A binder for this archaeal nucleotidyltransferase domain-containing protein faces a mixed surface, where aromatic and aliphatic side chains lie among charged groups and exposed backbone. It has to cover the greasy parts without stranding the polar ones.

Target sequence: MKNYFELLEENKKFFERAFETAEEIATKAGKIFKNCKVYIVGSFAKKTYVLSSDLDILIISNEIPEKMDFEWYYKIVKYLTDDHRVNIHLLNEKRFKKCKKMYSPLIKIK

Starting binder, an 81-residue minibinder: MFKRFFRFLRSSSSGSDAFTLKRFFLKLLRMPGDLFSNSSGAREILVEIFEKVQDIDDDSDDDDIEEIYNLFAELESFVLQ

Structure prediction before any mutation:
Amino acid sequence: MKNYFELLEENKKFFERAFETAEEIATKAGKIFKNCKVYIVGSFAKKTYVLSSDLDILIISNEIPEKMDFEWYYKIVKYLTDDHRVNIHLLNEKRFKKCKKMYSPLIKIK
Amino acid sequence: MFKRFFRFLRSSSSGSDAFTLKRFFLKLLRMPGDLFSNSSGAREILVEIFEKVQDIDDDSDDDDIEEIYNLFAELESFVLQ
Repeated sequence: MKNYFELLEENKKFFERAFETAEEIATKAGKIFKNCKVYIVGSFAKKTYVLSSDLDILIISNEIPEKMDFEWYYKIVKYLTDDHRVNIHLLNEKRFKKCKKMYSPLIKIK
Repeated sequence: MFKRFFRFLRSSSSGSDAFTLKRFFLKLLRMPGDLFSNSSGAREILVEIFEKVQDIDDDSDDDDIEEIYNLFAELESFVLQ
């Protein structure tokens, strides 16, 4: 059973590894999507995250359909990560232009 | 775990922005999946939420967002049966 300090340390390590995690995901995304862009977004990018926060990763590629099929999306995400604290956002360039404000600021990974 | 997720969602719904809504949906997909493997009705609602969430953008209004929160409420009602 983990005490309070052990939980704090695990959460700190999760965010200390955030760039490594994002780089691993970016490598896998490059195997699926040619010419993809990968960013960290959300509370980590805003520097407002708390230790219980998730890590949000945005992947942009014109190989991503504007309207995604649910099963296709689910299979892609399971390939990219098995970490339940990591959220994967997929957009093509057209959709990204319409969502740019909600995803800003962006930390470029790839 | 789902009861705490939906309680948290309801407490966040007033004043929630579009990014928060997308994030909550993605978090739901990452939760252990007993709910969705045992109920085709819950899965159908989840798919509908997915389809509507991906259409949310910077220009979406409160009615667009409220529609999706109503679907989350429907999903919760289905789960608690």

None of these binders was made or assayed, so every structure and binding effect is a prediction.

The starting binder met the target with its second and third helices and the loop that follows them. In each trial, swaps were made in the reference, the best design up to that point, and the variant was compared with it.

Trial 1 made the swaps R43K and D55E, and predicted affinity was essentially unchanged. On the third helix, lysine kept arginine's salt bridge to target E71. The longer glutamate lost the bridge to target K67 but retained a backbone hydrogen bond to target R95. Neither swap was kept.

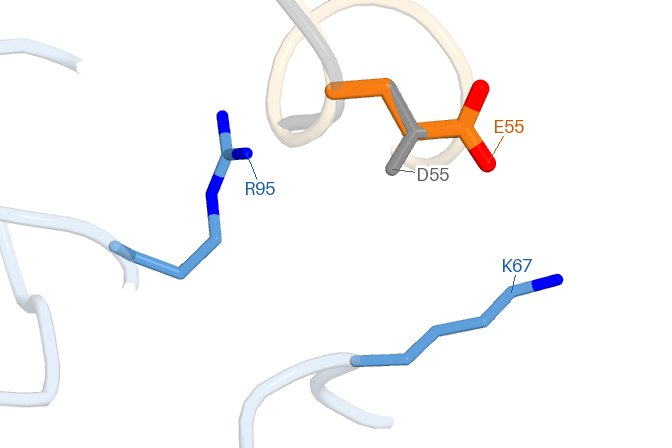
D55E near target K67 and R95, with the old side chain in gray, the new one in orange and target residues in blue. Throughout, dashed lines are the polar contacts of just the one model drawn; some don't hold up in repeat predictions, and the text doesn't count them.

Trial 2 combined D55Y with D58G and ranked worse. In the binder's loop, D58 had hydrogen-bonded to the backbone of target K100, K101 and M102, a job well suited to a carboxylate. Glycine only grazed M102. Tyrosine also replaced the salt bridge to target K67 with packing and a bond to target E66's backbone, so either swap could have contributed.

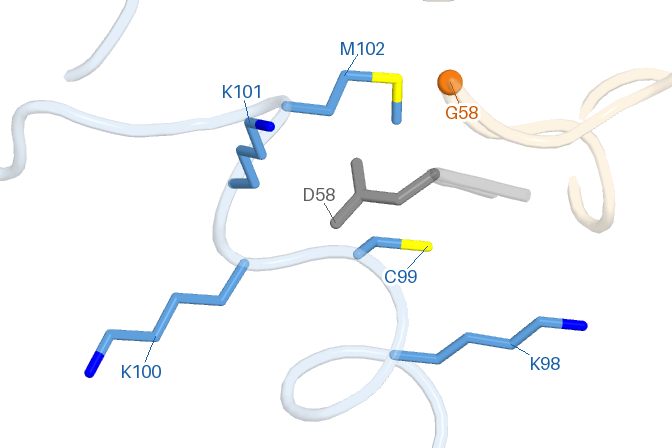
D58G beside target residues K98 through M102.

With F19Q and D57L in trial 3, predicted affinity fell. On the second helix, F19 had nestled against target V41, G42, D56, H89 and Y103. Glutamine left that pocket and hydrogen-bonded to target K46 and the M102 backbone, probably a poor exchange for a buried ring. Leucine in the loop also forfeited a salt bridge to target R95.

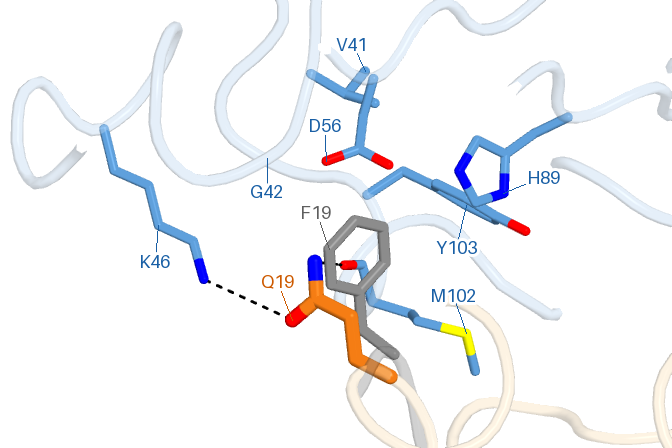
F19Q among target V41, G42, K46, D56, H89, M102 and Y103.

Trial 4 introduced L29D, F50Y and E51M, and the variant was far less likely to bind, by the model. No reliable pose emerged. Binder L29 and F50 had both rested on target F70 and Y73, so added charge and polarity there may have been costly.

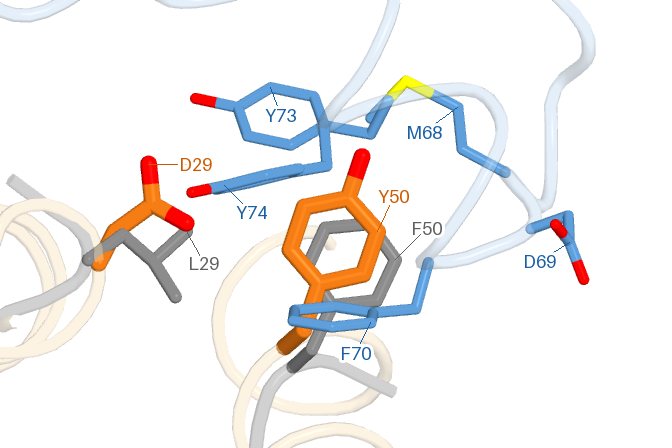
F50Y and L29D laid onto the earlier design's pose, near target M68, D69, F70, Y73 and Y74.

The swaps F19L, K22T and R43G in trial 5 underperformed badly in silico. Leucine reached only target Y103, apparently filling little of the pocket. Threonine on the second helix touched target H89 in place of M102, and glycine lost the bridge to target E71. These losses could not be weighed separately.

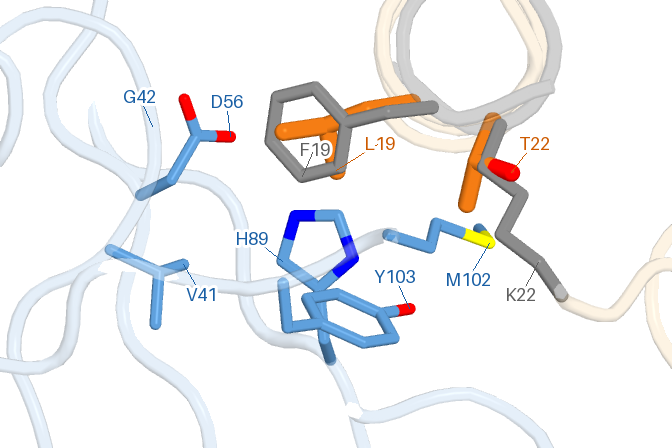
F19L and K22T with target V41, G42, D56, H89, M102 and Y103.

Trial 6 paired L29N with F50Y and ranked worse. Both residues kept their predecessors' partners, including target F70 and Y73, but presumably suited that hydrophobic patch less well. The milder decline suggested that the charge at binder position 29, or E51M, had added to the damage in trial 4.

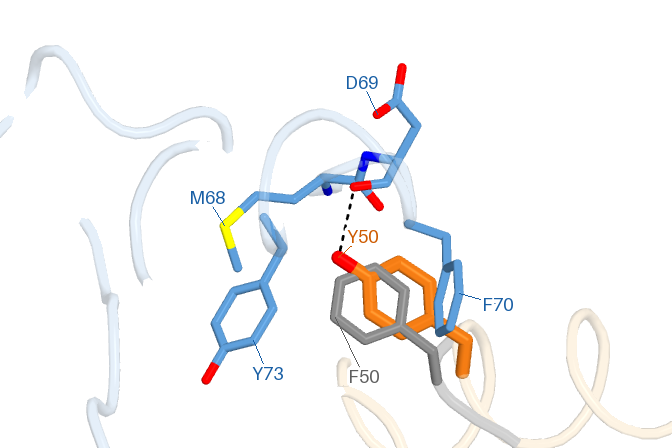
F50Y against target M68, D69, F70 and Y73.

In trial 7, A18N, R43K and V47Q were together predicted to stabilize the complex. Valine on the third helix had simply leaned on target F70, whereas glutamine's amide hydrogen-bonded to the backbone of target M68 and F70. N18 still touched target M102, K43 still bridged to target E71, and binder R23 gained a salt bridge with target D56. Satisfying exposed backbone was a plausible source of the gain, though V47Q was never tried alone. This variant became the reference.

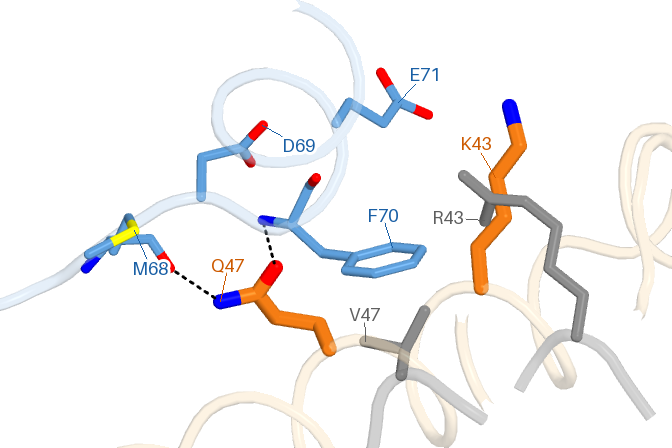
V47Q and R43K beside target M68, D69, F70 and E71.

Trial 8 made F19L and D58L, and predicted affinity fell steeply. Leucine at binder position 19 touched only target M102 and Y103. The leucine in the loop lay against target R95 and K98, its side chain unable to make aspartate's hydrogen bonds. Two likely anchors had been weakened at once.

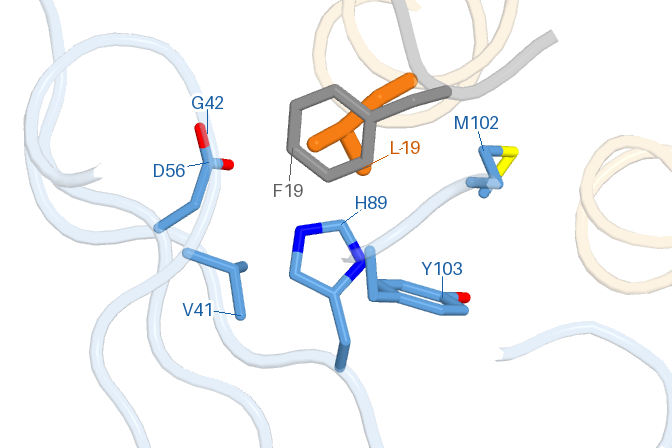
F19L with target V41, G42, D56, H89, M102 and Y103.

F19R, F50V and D58W, in trial 9, ranked far worse. The model could not place this binder with confidence. The swaps brought charge to the pocket position, shrank the side chain facing target F70 and Y73, and removed the loop's carboxylate, any of which might have been responsible.

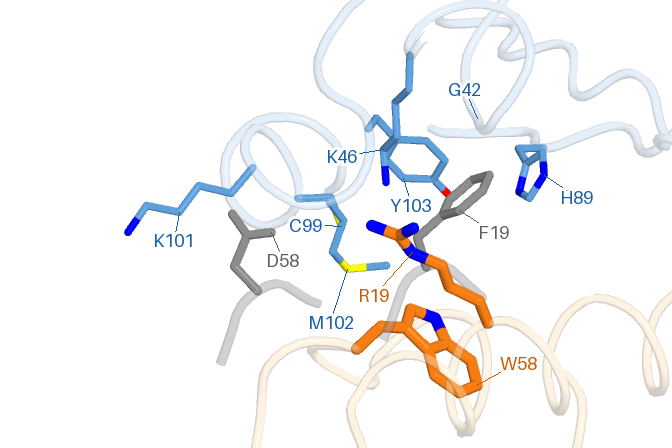
F19R and D58W laid onto the earlier design's pose, near target G42, K46, H89, C99, K101, M102 and Y103.

Trial 10 introduced F5S and P32L and outperformed the reference in silico. Neither position, in the first and second helices respectively, made steady contact with the target before or after. Binder D34, however, now packed against and hydrogen-bonded to target Y74 and formed a salt bridge with target K78. Proline disrupts helices, so removing it may have let this stretch settle against the target, although F5S could also have mattered. Both swaps were carried into the new reference.

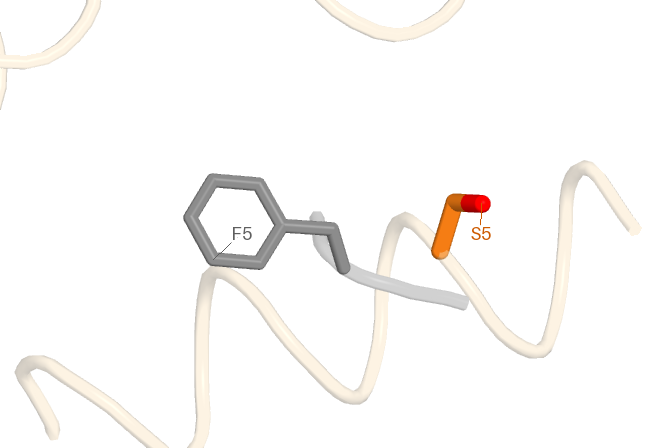
F5S, with the old binder laid onto the new pose and no target residue near enough to draw.

After K22V and G33A in trial 11, the ranking hardly moved. Valine packed on target M102 as lysine had, and alanine on the second helix made fuller contact with target F70 and Y74. Lost salt bridges, from binder D34 to target K78 and binder D55 to target R95, may have offset any benefit. The reference stood.

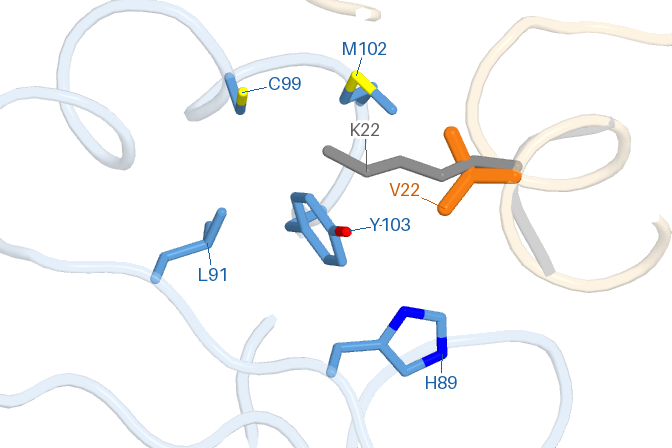
K22V near target H89, L91, C99, M102 and Y103.

Trial 12, with M31E and E51D, left predicted affinity about level. Binder position 31 stayed clear of the target, and D51 on the third helix merely brushed target M68, so little was at stake. These swaps were not retained.

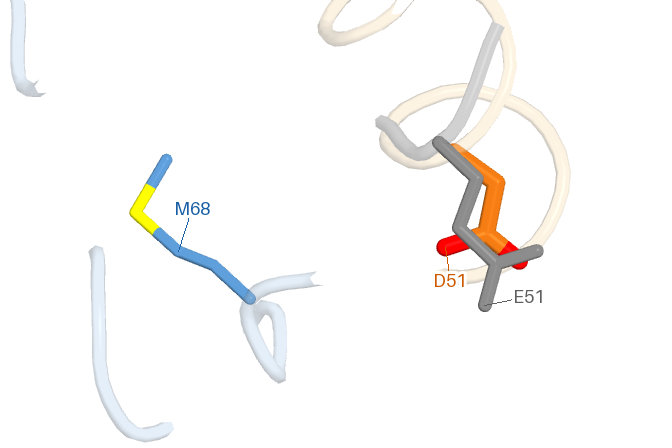
E51D beside target M68.

Trial 13 joined L29R to D34E and was predicted to destabilize the complex greatly. Arginine left target F70 for V77, hydrogen-bonding to target N87 and the backbone of D83 and V86. Glutamate lost the hold on target Y74 and K78. Further along the helix, binder N18 and F19 parted from target M102 and binder R23 lost its salt bridge, suggesting that the helix had shifted.

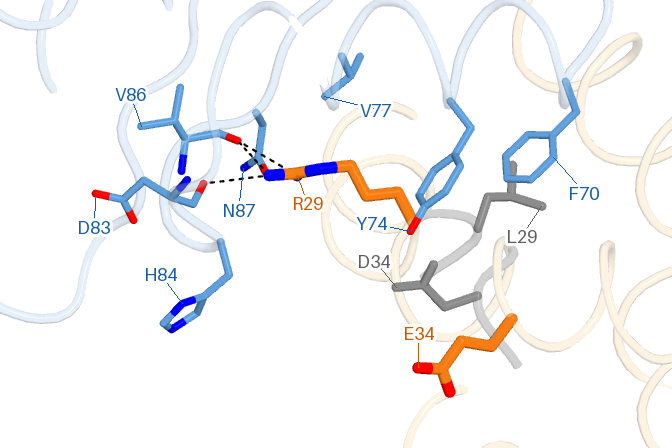
L29R and D34E with target F70, Y74, V77, D83, H84, V86 and N87.

G33A and D55E, in trial 14, ranked about even with the reference. Alanine again packed on target F70 and Y74, and again binder D34 lost its bridge to target K78. Glutamate gave up the bridge to target R95 and scarcely reached that residue. The trade appeared neutral, and neither swap was adopted.

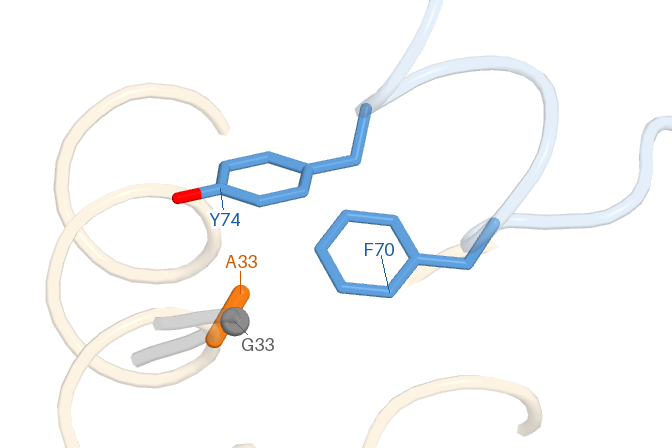
G33A beside target F70 and Y74.

Trial 15 made L29R, F36S and A73E, and the binder became much less likely to bind, by the model. Arginine took the same partners as in trial 13, and the same contacts with target M102 and D56 vanished, this time with binder D34 unedited. S36 only skimmed target F70 and E71, while E73 on the fourth helix stayed out of contact, making L29R the leading suspect.

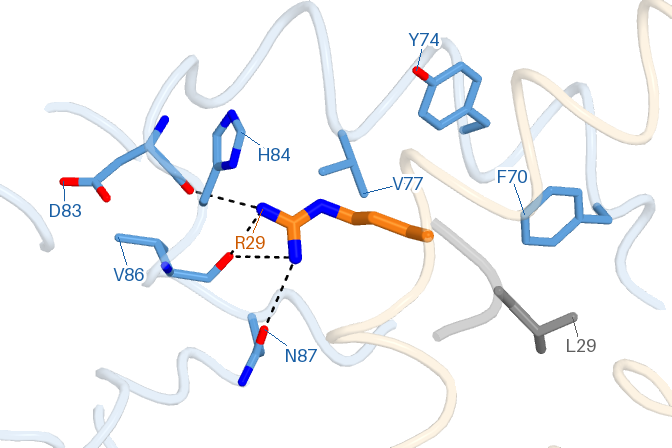
L29R with target F70, Y74, V77, D83, H84, V86 and N87.

With F19W, R30Q and D57S in trial 16, predicted affinity dropped. Tryptophan kept all of phenylalanine's partners, though its bulk may have pushed binder N18 and K22 off target M102. Glutamine on the second helix exchanged arginine's bonds to the backbone of target D83 and V86 for a bond to target Y73, and serine let go of target K98. The larger ring was thus not clearly at fault.

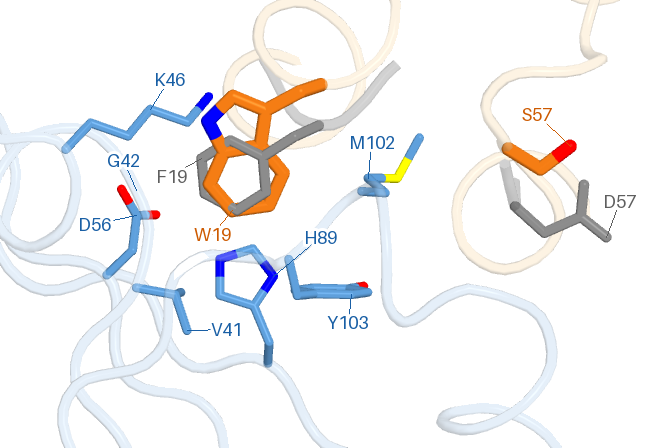
F19W and D57S with target V41, G42, K46, D56, H89, M102 and Y103.

Trial 17 combined N18A, F50I and Q54A and underperformed in silico. Each side chain became smaller. A18 scarcely met target M102, I50 held target M68, F70 and Y73 but lost D69, and A54 on the third helix could not hydrogen-bond to target L90's backbone. Several modest losses probably added up.

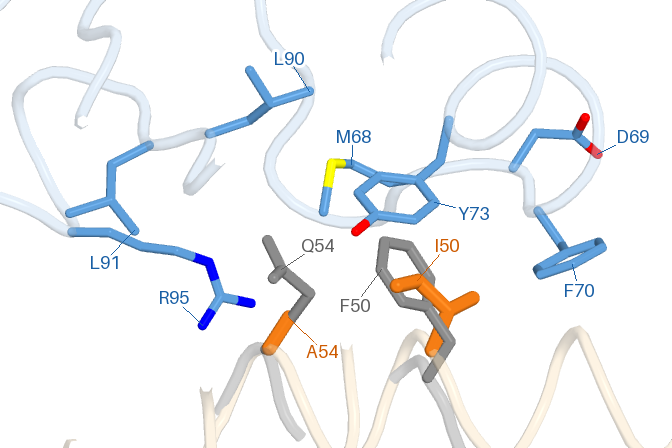
F50I and Q54A with target M68, D69, F70, Y73, L90, L91 and R95.

In trial 18, K27R, L28A and L29R ranked worse. R27 preserved the salt bridge to target D54 but lost the bond to target H84's backbone, and binder position 28 remained out of contact. R29 again left target F70 for the region around D83 and N87, while binder R23 lost its bridge to target D56. Its new hydrogen bonds seemingly did not repay the rearrangement.

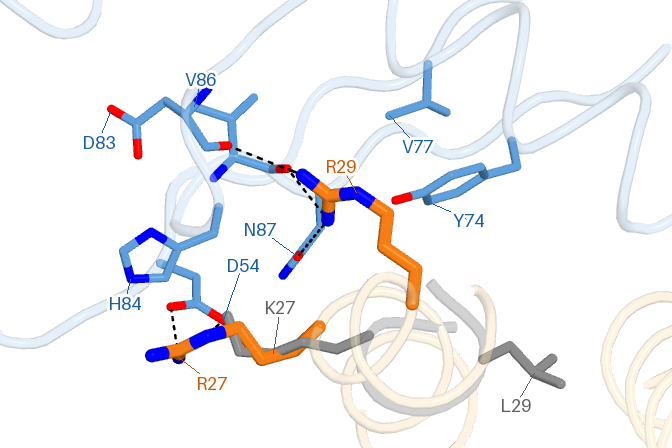
L29R and K27R with target D54, Y74, V77, D83, H84, V86 and N87.

The best design overall came from trial 10 and carried F5S, A18N, P32L, R43K and V47Q. It ranked far better than the start, with a confidently predicted interface.

Final sequence: MFKRSFRFLRSSSSGSDNFTLKRFFLKLLRMLGDLFSNSSGAKEILQEIFEKVQDIDDDSDDDDIEEIYNLFAELESFVLQ

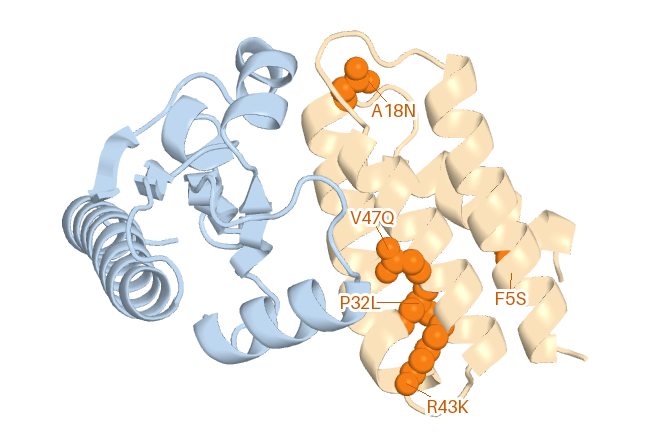
The whole final complex, with the target in pale blue, the binder in pale orange and side chains that differ from the start as orange spheres.

Although swaps were always made in groups, the predictions favored a consistent pattern. The target's pocket around V41, H89 and Y103 was best served by phenylalanine at binder position 19, and its F70 and Y73 patch by binder L29 and F50, alongside L26 and L46. Exposed target backbone suited polar side chains of the right reach: binder D58 at K100 through M102, Q47 at M68 and F70, R30 at D83 and V86, and Q54 at L90. Complementary charges completed the interface, with binder R23 and K27 facing target D56 and D54, and binder D34 and D55 facing target K78 and R95.

The predictions disfavored variants with a non-aromatic residue at binder position 19, a polar or charged one at 29, a smaller or hydroxyl-bearing one at 50, or no carboxylate at 58. They also leaned against proline at binder position 32, even though that position made no steady contact with the target.